# Mutating a minibinder against a Pyruvatibacter phasin domain-containing protein

The target was a phasin domain-containing protein from Pyruvatibacter.

Target sequence: MAAAKKTTTKKTTTRRRPSAKKAAPKSPIRTAAHTVIDTVEANVVDGFKAVRATVDAKDLQAALDIQRKYAETALKRTRQGAEKVSGIASKAVKEASEPLVKRVQDVRTRVETNVNEALGRAA

Starting binder: DDEEDDRIFERAWPRVERFFRREYQRAADAAGGDDGEEAARRFFRRLLPLLLILNPVIHIAWVIFGFRSIRRRLRRRLRQ

Here is the predicted structure of the unmutated complex.
């Protein structure tokens, strides 16, 4: 006597917004610090490799070549780290200062307008 | 302006090379008349500590350069 009927096709559309939370942006100082630490760590590791290779060097020229290569690699790595850190820092400063810069520009514009009007009426 | 540190490195490295070549010659003179292997061993014993010190000196110079480079690049990006 039981009659089961009615097939209901349920829409599978789920419109839950993805979480807008992204982990990294909360700490640009932390990201910059990790960049510095990674750069220093890599240069220290390469430094120990260079020391070991220098101990095994056959002559003075080989030893100097090893040291020069370490210095050049370390310089390039440091430059890349400095560029990345300066980019992170400048973006953070720019974002923090944009509201203040707009306020200063508005004040300058009003001052310039008032001065020009005063000079024009004095003429 | 950014190339200034590259020029400093390129100017400094020949000075480092000349210093170690002078120390190599001093070690060879002090070992003059020695057997070939013994002279080479005395050469590395005298220069090895200096070469080992060179790595930390390079690292320290690199750290100083890195901080100065960060300051300089940041100042340029902020357009002062």
């Amino acid at each position: 006597m039981a009659a089961a009927k009615k097939t209901t096709t349920k829409k599978t559309t789920t419109r839950r917004r993805p979480s807008a939370k992204k982990a990294a942006p909360k700490s640009p100082i932390r990201t910059a610090a990790h960049t510095v630490i990674d750069t220093v760590e890599a240069n220290v590791v390469d430094g120990f490799k260079a020391v070991r290779a220098t101990v095994d060097a056959k002559d003075l020229q080989a030893a100097l070549d090893i040291q020069r290569k370490y210095a050049e690699t370390a310089l390039k790595r440091t430059r890349q780290g400095a560029e990345k850190v300066s980019g992170i820092a400048s973006k953070a400063v720019k974002e923090a200062s944009e509201p203040l810069v707009k306020r200063v520009q508005d004040v300058r514009t009003r001052v310039e307008t008032n001065v020009n009007e005063a000079l024009g009426r004095a003429a | 302006d950014d190339e200034e540190d590259d020029r400093i490195f390129e100017r400094a490295w020949p000075r480092v090379e000349r210093f170690f070549r002078r120390e190599y010659q001093r070690a060879a003179d002090a070992a003059g008349g020695d057997d070939g292997e013994e002279a080479a061993r005395r050469f590395f014993r005298r220069l090895l500590p200096l070469l080992l010190i060179l790595n930390p000196v390079i690292h320290i110079a690199w750290v100083i350069f890195g901080f100065r480079s960060i300051r300089r690049r940041l100042r340029r990006r902020l357009r002062q």

Every structure and outcome here reflects a computed view of the interface, not a lab measurement.

## p.Leu51Ala/p.Leu52Gly

In the binder's second helix, Leu51 rested against target Thr54 and Leu52 grazed target Val51. The mutant was expected to bind far more weakly than the starting design, the first reference. It had no reliable docking position, perhaps because shorter side chains removed hydrophobic surface and glycine loosened the helix.

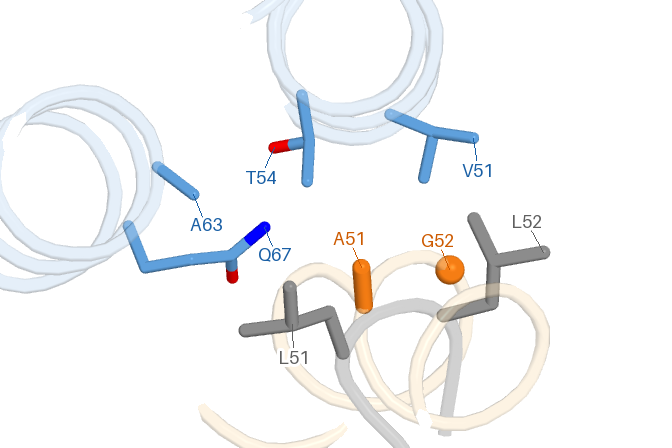
The p.Leu51Ala/p.Leu52Gly mutant overlaid on the reference pose, with old side chains gray, new ones orange, and target Val51, Thr54, Ala63 and Gln67 blue. The close-ups each come from a single predicted structure, whose polar contacts are dashed; the text follows the consensus of the predictions, so the two can differ.

## p.Arg71Pro

Binder Arg71, in the second helix, had no lasting target contact. The mutant was predicted to associate about as readily as the reference, which was kept. Proline made no steady contact either, and gains and losses elsewhere may have balanced out.

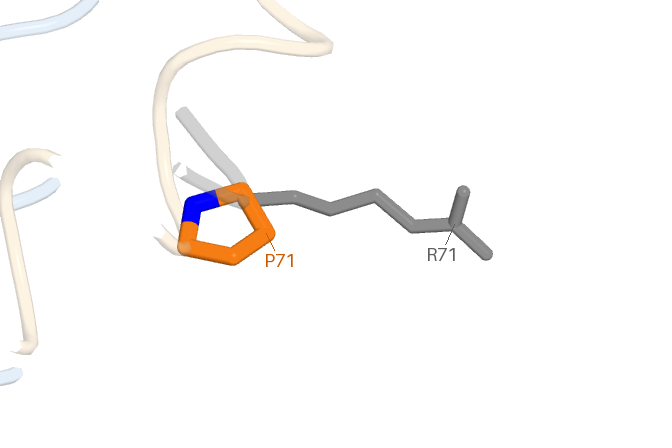
The p.Arg71Pro site, with no target residue close enough to draw.

## p.Phe20Val/p.Tyr24Leu/p.His59Met

The binder's first-helix Phe20 and Tyr24 met target Leu64 and Leu60, while its second-helix His59 met target Val44. The prediction was sharply reduced binding. No convincing complex emerged. Losing two aromatic rings against leucines could explain this, though no mutation was tested alone.

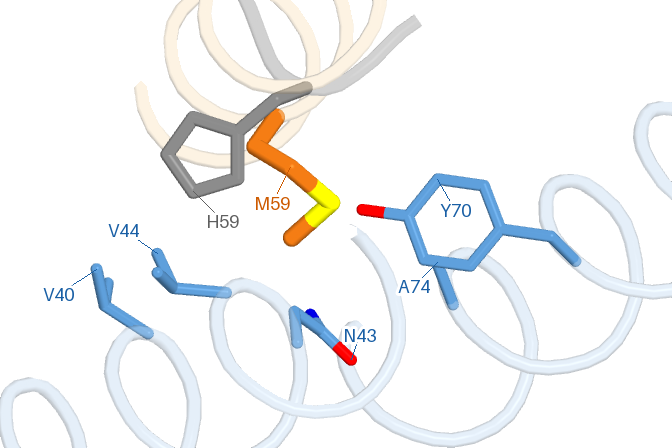
The p.His59Met site with target Val40, Asn43, Val44, Tyr70 and Ala74.

## p.Asp2Gln/p.Asp6Tyr/p.Asn55Leu

Binder Asp2 brushed target Arg79, with which binder Asp6 formed a salt bridge. Binder Asn55 hydrogen-bonded to the target's Gly47 backbone and touched its Val51 and Tyr70. Modelled binding fell steeply. The binder's placement became uncertain, plausibly because both the salt bridge and the hydrogen bond were removed.

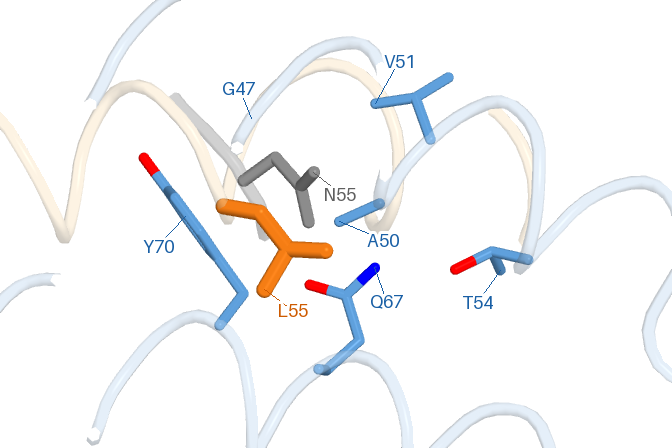
The p.Asn55Leu mutation overlaid on the reference pose, near target Gly47, Val51 and Tyr70.

## p.Arg77Phe

Near the binder's C terminus, Arg77 formed a salt bridge with target Glu83 and lay along target Ser86, Gly87 and Ser90. Predicted affinity was greatly diminished versus the reference. Phenylalanine instead reached target Val93 and Lys94, apparently a poor exchange for a charge pair on a polar surface.

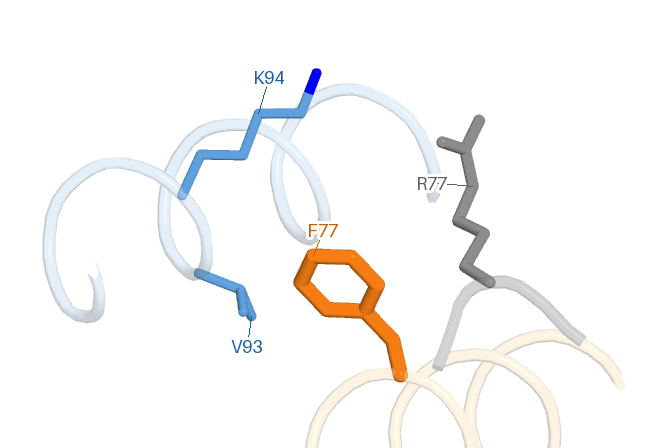
The p.Arg77Phe site by target Val93 and Lys94, with the old binder overlaid on the new pose.

## p.Leu48Val/p.Leu78Phe

Binder Leu48 skimmed target Thr54 and Val55, and binder Leu78 sat against target Ser90 and Val93. Together, the mutations were a major setback for computed binding. With no dependable pose, contacts offered no explanation, though valine's lower helix propensity or phenylalanine's bulk might have mattered.

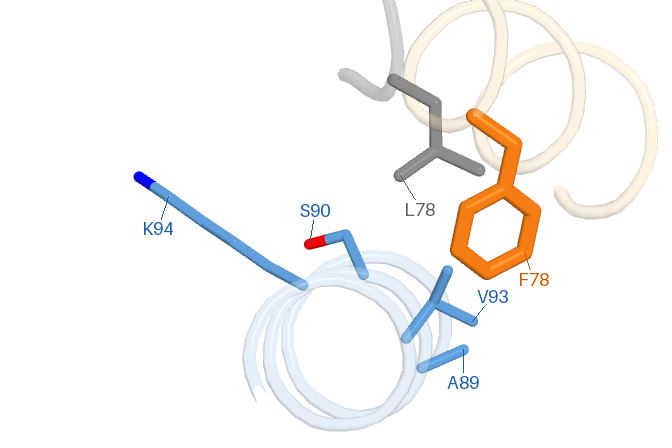
The p.Leu78Phe mutation overlaid on the reference pose, near target Ala89, Ser90, Val93 and Lys94.

## p.Leu52Ile/p.His59Gln

Midway along the binder's second helix, Leu52 grazed target Val51 and His59 leaned on target Val44. This mutant was expected to bind more tightly, and it became the reference. Ile52 had no steady contact, while Gln59 kept target Val44 and added a hydrogen bond to target Tyr70. That bond may have helped, but the mutations were not separated.

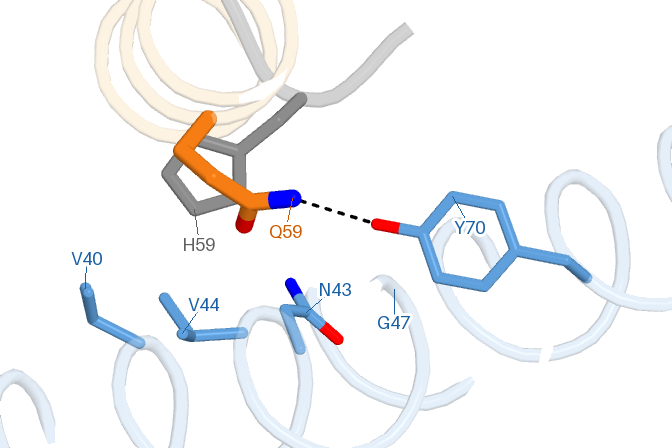
The p.His59Gln site with target Val40, Asn43, Val44, Gly47 and Tyr70.

## p.Arg21Asn

In the new reference, first-helix Arg21 lay against target Leu60. The mutant was modelled as associating about equally well and was not adopted. The shorter asparagine only brushed that leucine, but binder Phe20 now reached it, possibly compensating.

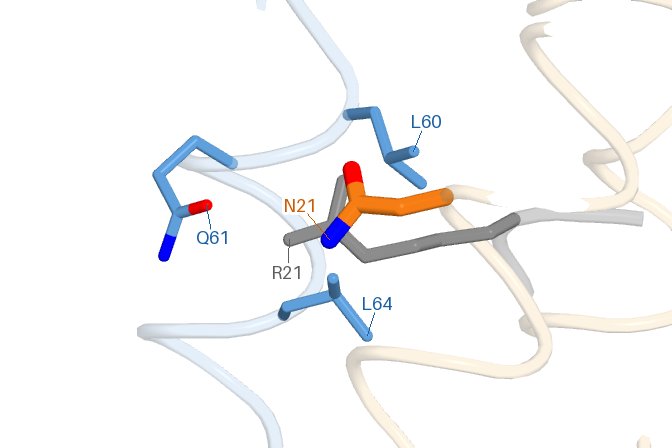
The p.Arg21Asn site with target Leu60, Gln61 and Leu64.

## p.Ser69Gln

Binder Ser69, in the second helix, made glancing contact with target Ala82. The prediction showed little effect on binding, so the reference stood. Glutamine touched that alanine just as lightly, suggesting a peripheral position.

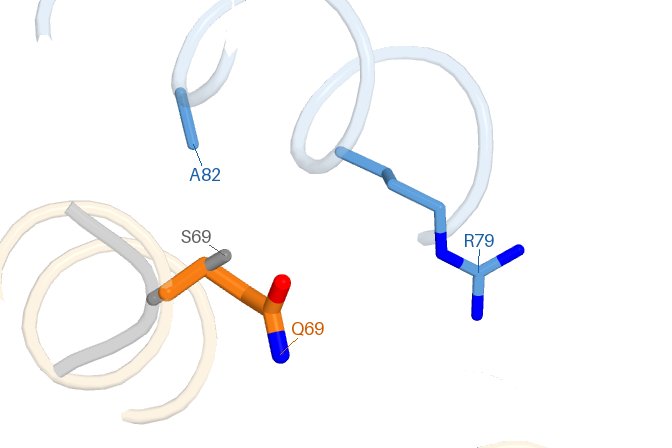
The p.Ser69Gln site with target Arg79 and Ala82.

## p.Ile70Arg/p.Leu74Arg

Binder Ile70 covered target Ala82 and Val85, and binder Leu74 covered target Ala89 and Ser90. Predicted binding dropped drastically. No clear binding mode remained, probably because two long, charged side chains suited this mostly nonpolar patch poorly.

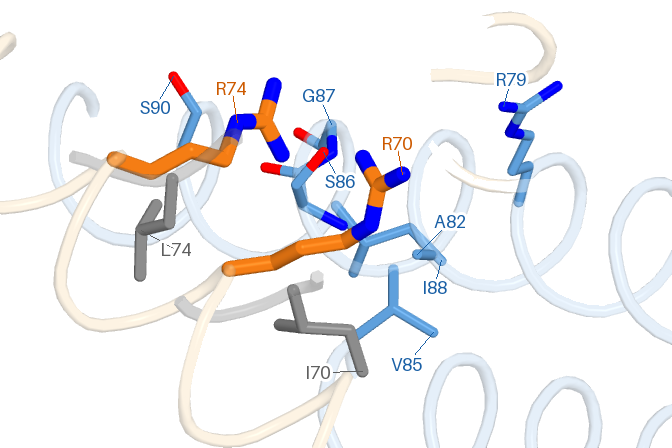
The p.Ile70Arg/p.Leu74Arg mutant overlaid on the reference pose, near target Ala82, Val85, Ser86 and Ser90.

## p.Asp2Trp/p.Asp5Gln/p.Gly66Gln

Binder Asp2 now held target Arg79 through a salt bridge and a backbone hydrogen bond. Binder Asp5 skimmed target Leu75 and Arg79, and binder Gly66 skimmed target Thr78 and Ala82. Computed affinity was far below that of the reference. The mutant could not be placed reliably. Losing negative charge near the target arginine was one possible cause.

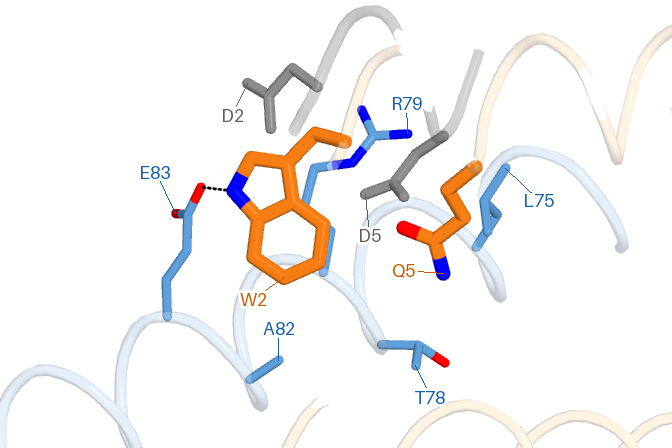
The p.Asp2Trp/p.Asp5Gln sites with target Leu75, Thr78, Arg79, Ala82 and Glu83.

## p.Arg71Pro on the p.Leu52Ile/p.His59Gln background

Binder Arg71 still lacked a steady partner on the target. Introduced here, proline was a large setback for predicted binding. It made no lasting contact itself, but binder Phe20, Trp62 and Phe65 each lost an interaction. Proline can kink a helix, yet the contacts did not clearly explain why the starting design had tolerated it.

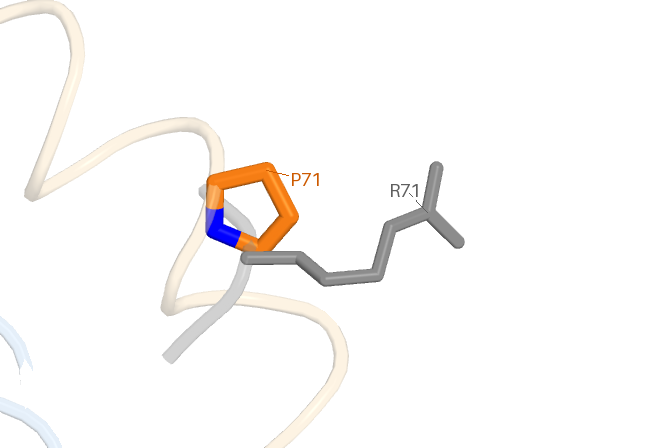
The p.Arg71Pro site, with no target residue within drawing range.

## p.Asp6Tyr/p.Leu47Thr/p.Trp62Phe

Binder Asp6 paired with target Arg79, and binder Leu47 grazed target Thr54. Binder Trp62 hydrogen-bonded to the target's Tyr70 and pressed against its Ala71, Ala74 and Leu75. The mutant was expected to bind much more weakly than the reference. Phe62 kept the packing without the hydrogen bond, Thr47 had no steady contact, and Tyr6 traded the salt bridge for target Leu75. The lost charge pair was a plausible, unproven cause.

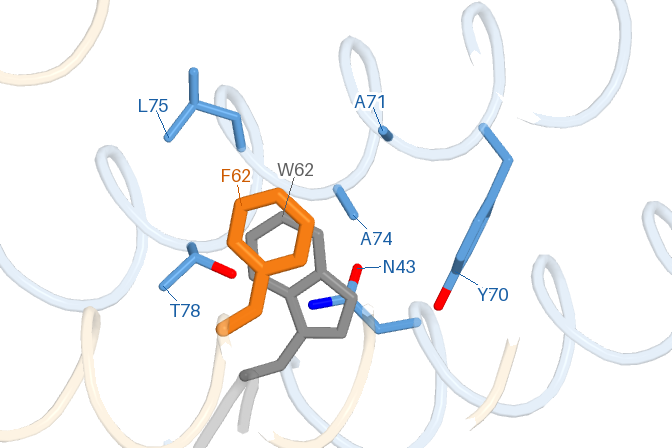
The p.Trp62Phe site with target Tyr70, Ala71, Ala74 and Leu75.

## p.Arg15Ile/p.Gly36Asp/p.Gly66Phe

The binder's first-helix Arg15 and loop Gly36 had no regular target contacts, while its Gly66 just reached target Thr78 and Ala82. The mutant was predicted to associate more readily and became the reference. Ile15 and Asp36 stayed off the interface, but Phe66 nestled among target Val36, Thr39, Val40, Thr78, Gly81 and Ala82. The ring probably filled space between two helical stretches of the target, although its effect was not isolated.

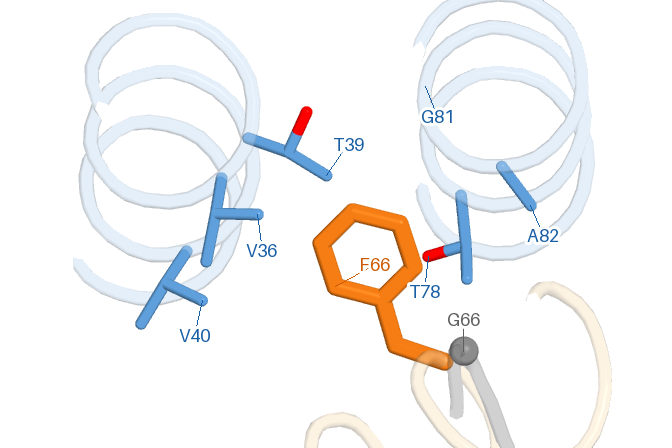
The p.Gly66Phe site with target Val36, Thr39, Val40, Thr78, Gly81 and Ala82.

## p.Trp62Gly

Binder Trp62 still hydrogen-bonded to target Tyr70 and covered target Ala71, Ala74 and Leu75. The prediction was enhanced binding, and this mutant became the reference. Glycine merely brushed target Thr78, and binder Glu10 lost its salt bridge to target Arg68, so contacts did not explain the gain. Perhaps removing bulk one turn from binder Phe66 let the helix settle better.

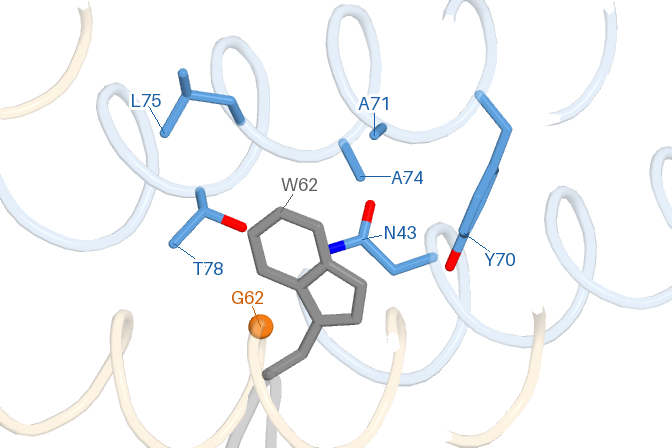
The p.Trp62Gly site with target Tyr70, Ala71, Ala74, Leu75 and Thr78.

## p.Arg11Ile

Binder Arg11, in the first helix, made no consistent target contact. Computed binding stayed roughly level, and the reference was kept. Isoleucine was equally uninvolved, and the return of the salt bridge from binder Glu10 to target Arg68 apparently mattered little.

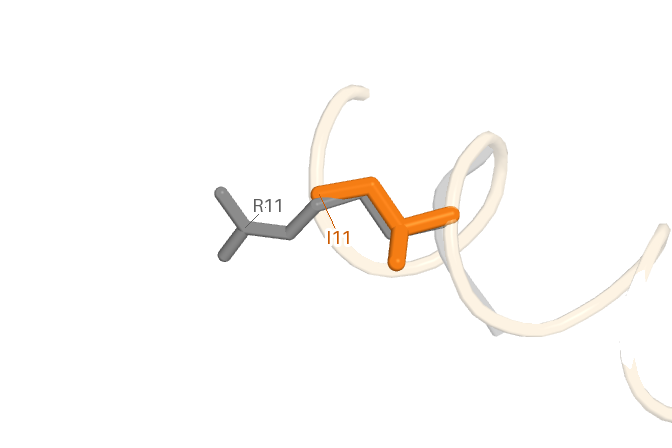
The p.Arg11Ile site, with no target residue near enough to show.

## p.Arg11Ile/p.Arg41Glu/p.Ser69Gln

Binder Arg11 and Arg41 had no steady target partners, and binder Ser69 lightly touched target Ala82. Predicted affinity was about that of the reference, which remained in place. Ile11 and Glu41 found no partners and Gln69 only grazed the alanine, consistent with sites outside the interface core.

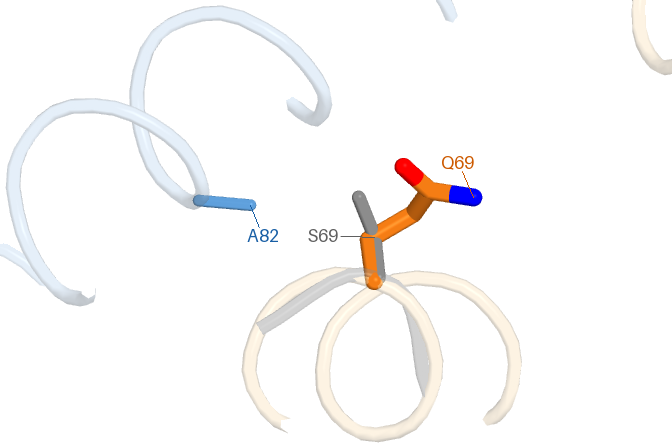
The p.Ser69Gln site beside target Ala82.

## p.Glu23Gln/p.Ser69Asn

The binder's first-helix Glu23 had no lasting target contact, and its Ser69 skimmed target Ala82. The pair was about neutral for modelled binding and was not carried forward. Gln23 stayed uninvolved, while Asn69 made fuller contact with the alanine, seemingly too small a change to matter.

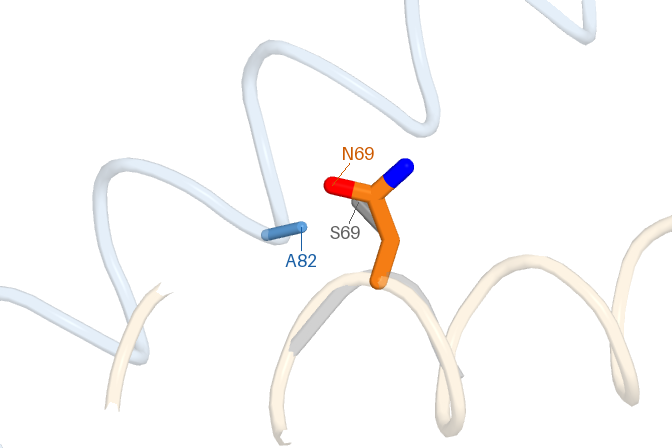
The p.Ser69Asn site beside target Ala82.

## The final design

The best design carried p.Arg15Ile/p.Gly36Asp/p.Leu52Ile/p.His59Gln/p.Trp62Gly/p.Gly66Phe. It was predicted to bind far better than the start, with a confidently modelled interface.

Final sequence: DDEEDDRIFERAWPIVERFFRREYQRAADAAGGDDDEEAARRFFRRLLPLLIILNPVIQIAGVIFFFRSIRRRLRRRLRQ

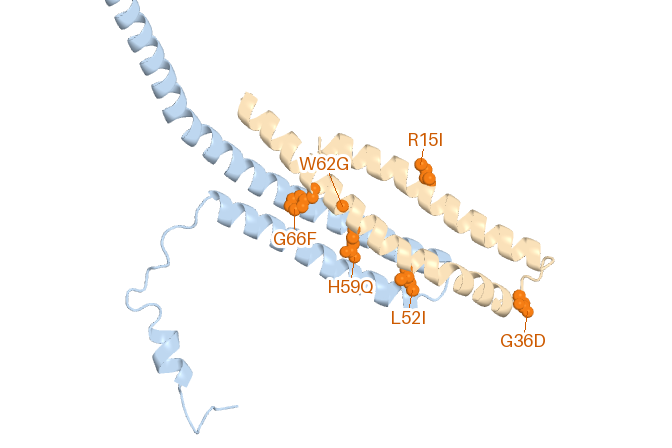
The final complex, with the target pale blue, the binder pale orange, and side chains that differ from the start as orange spheres.

## What this target wants from a binder

The predictions favored a long hydrophobic face. Binder Phe9, Trp13, Phe20, Tyr24, Phe44 and Leu51 covered the target from Ala57 to Glu72, and binder Ile58, Phe65, Ile70, Leu74 and Leu78 extended the strip to target Lys94. The preferred binder had phenylalanine at position 66 and, with that ring present, glycine rather than tryptophan at 62.

They also favored matched polar groups: binder Asp2 and Asp6 at target Arg79, binder Arg73 and Arg77 at target Glu83, and the amides of binder Asn55 and Gln59 near target Tyr70. Binder positions 11, 21, 23, 41 and 69 tolerated the substitutions tried.

The clearest changes to avoid were phenylalanine in place of binder Arg77 and, depending on background, proline at 71. Combined mutants also argued, less directly, against removing the binder's N-terminal acids, shrinking its hydrophobic residues at 20, 24 and 51, or placing arginines at 70 and 74.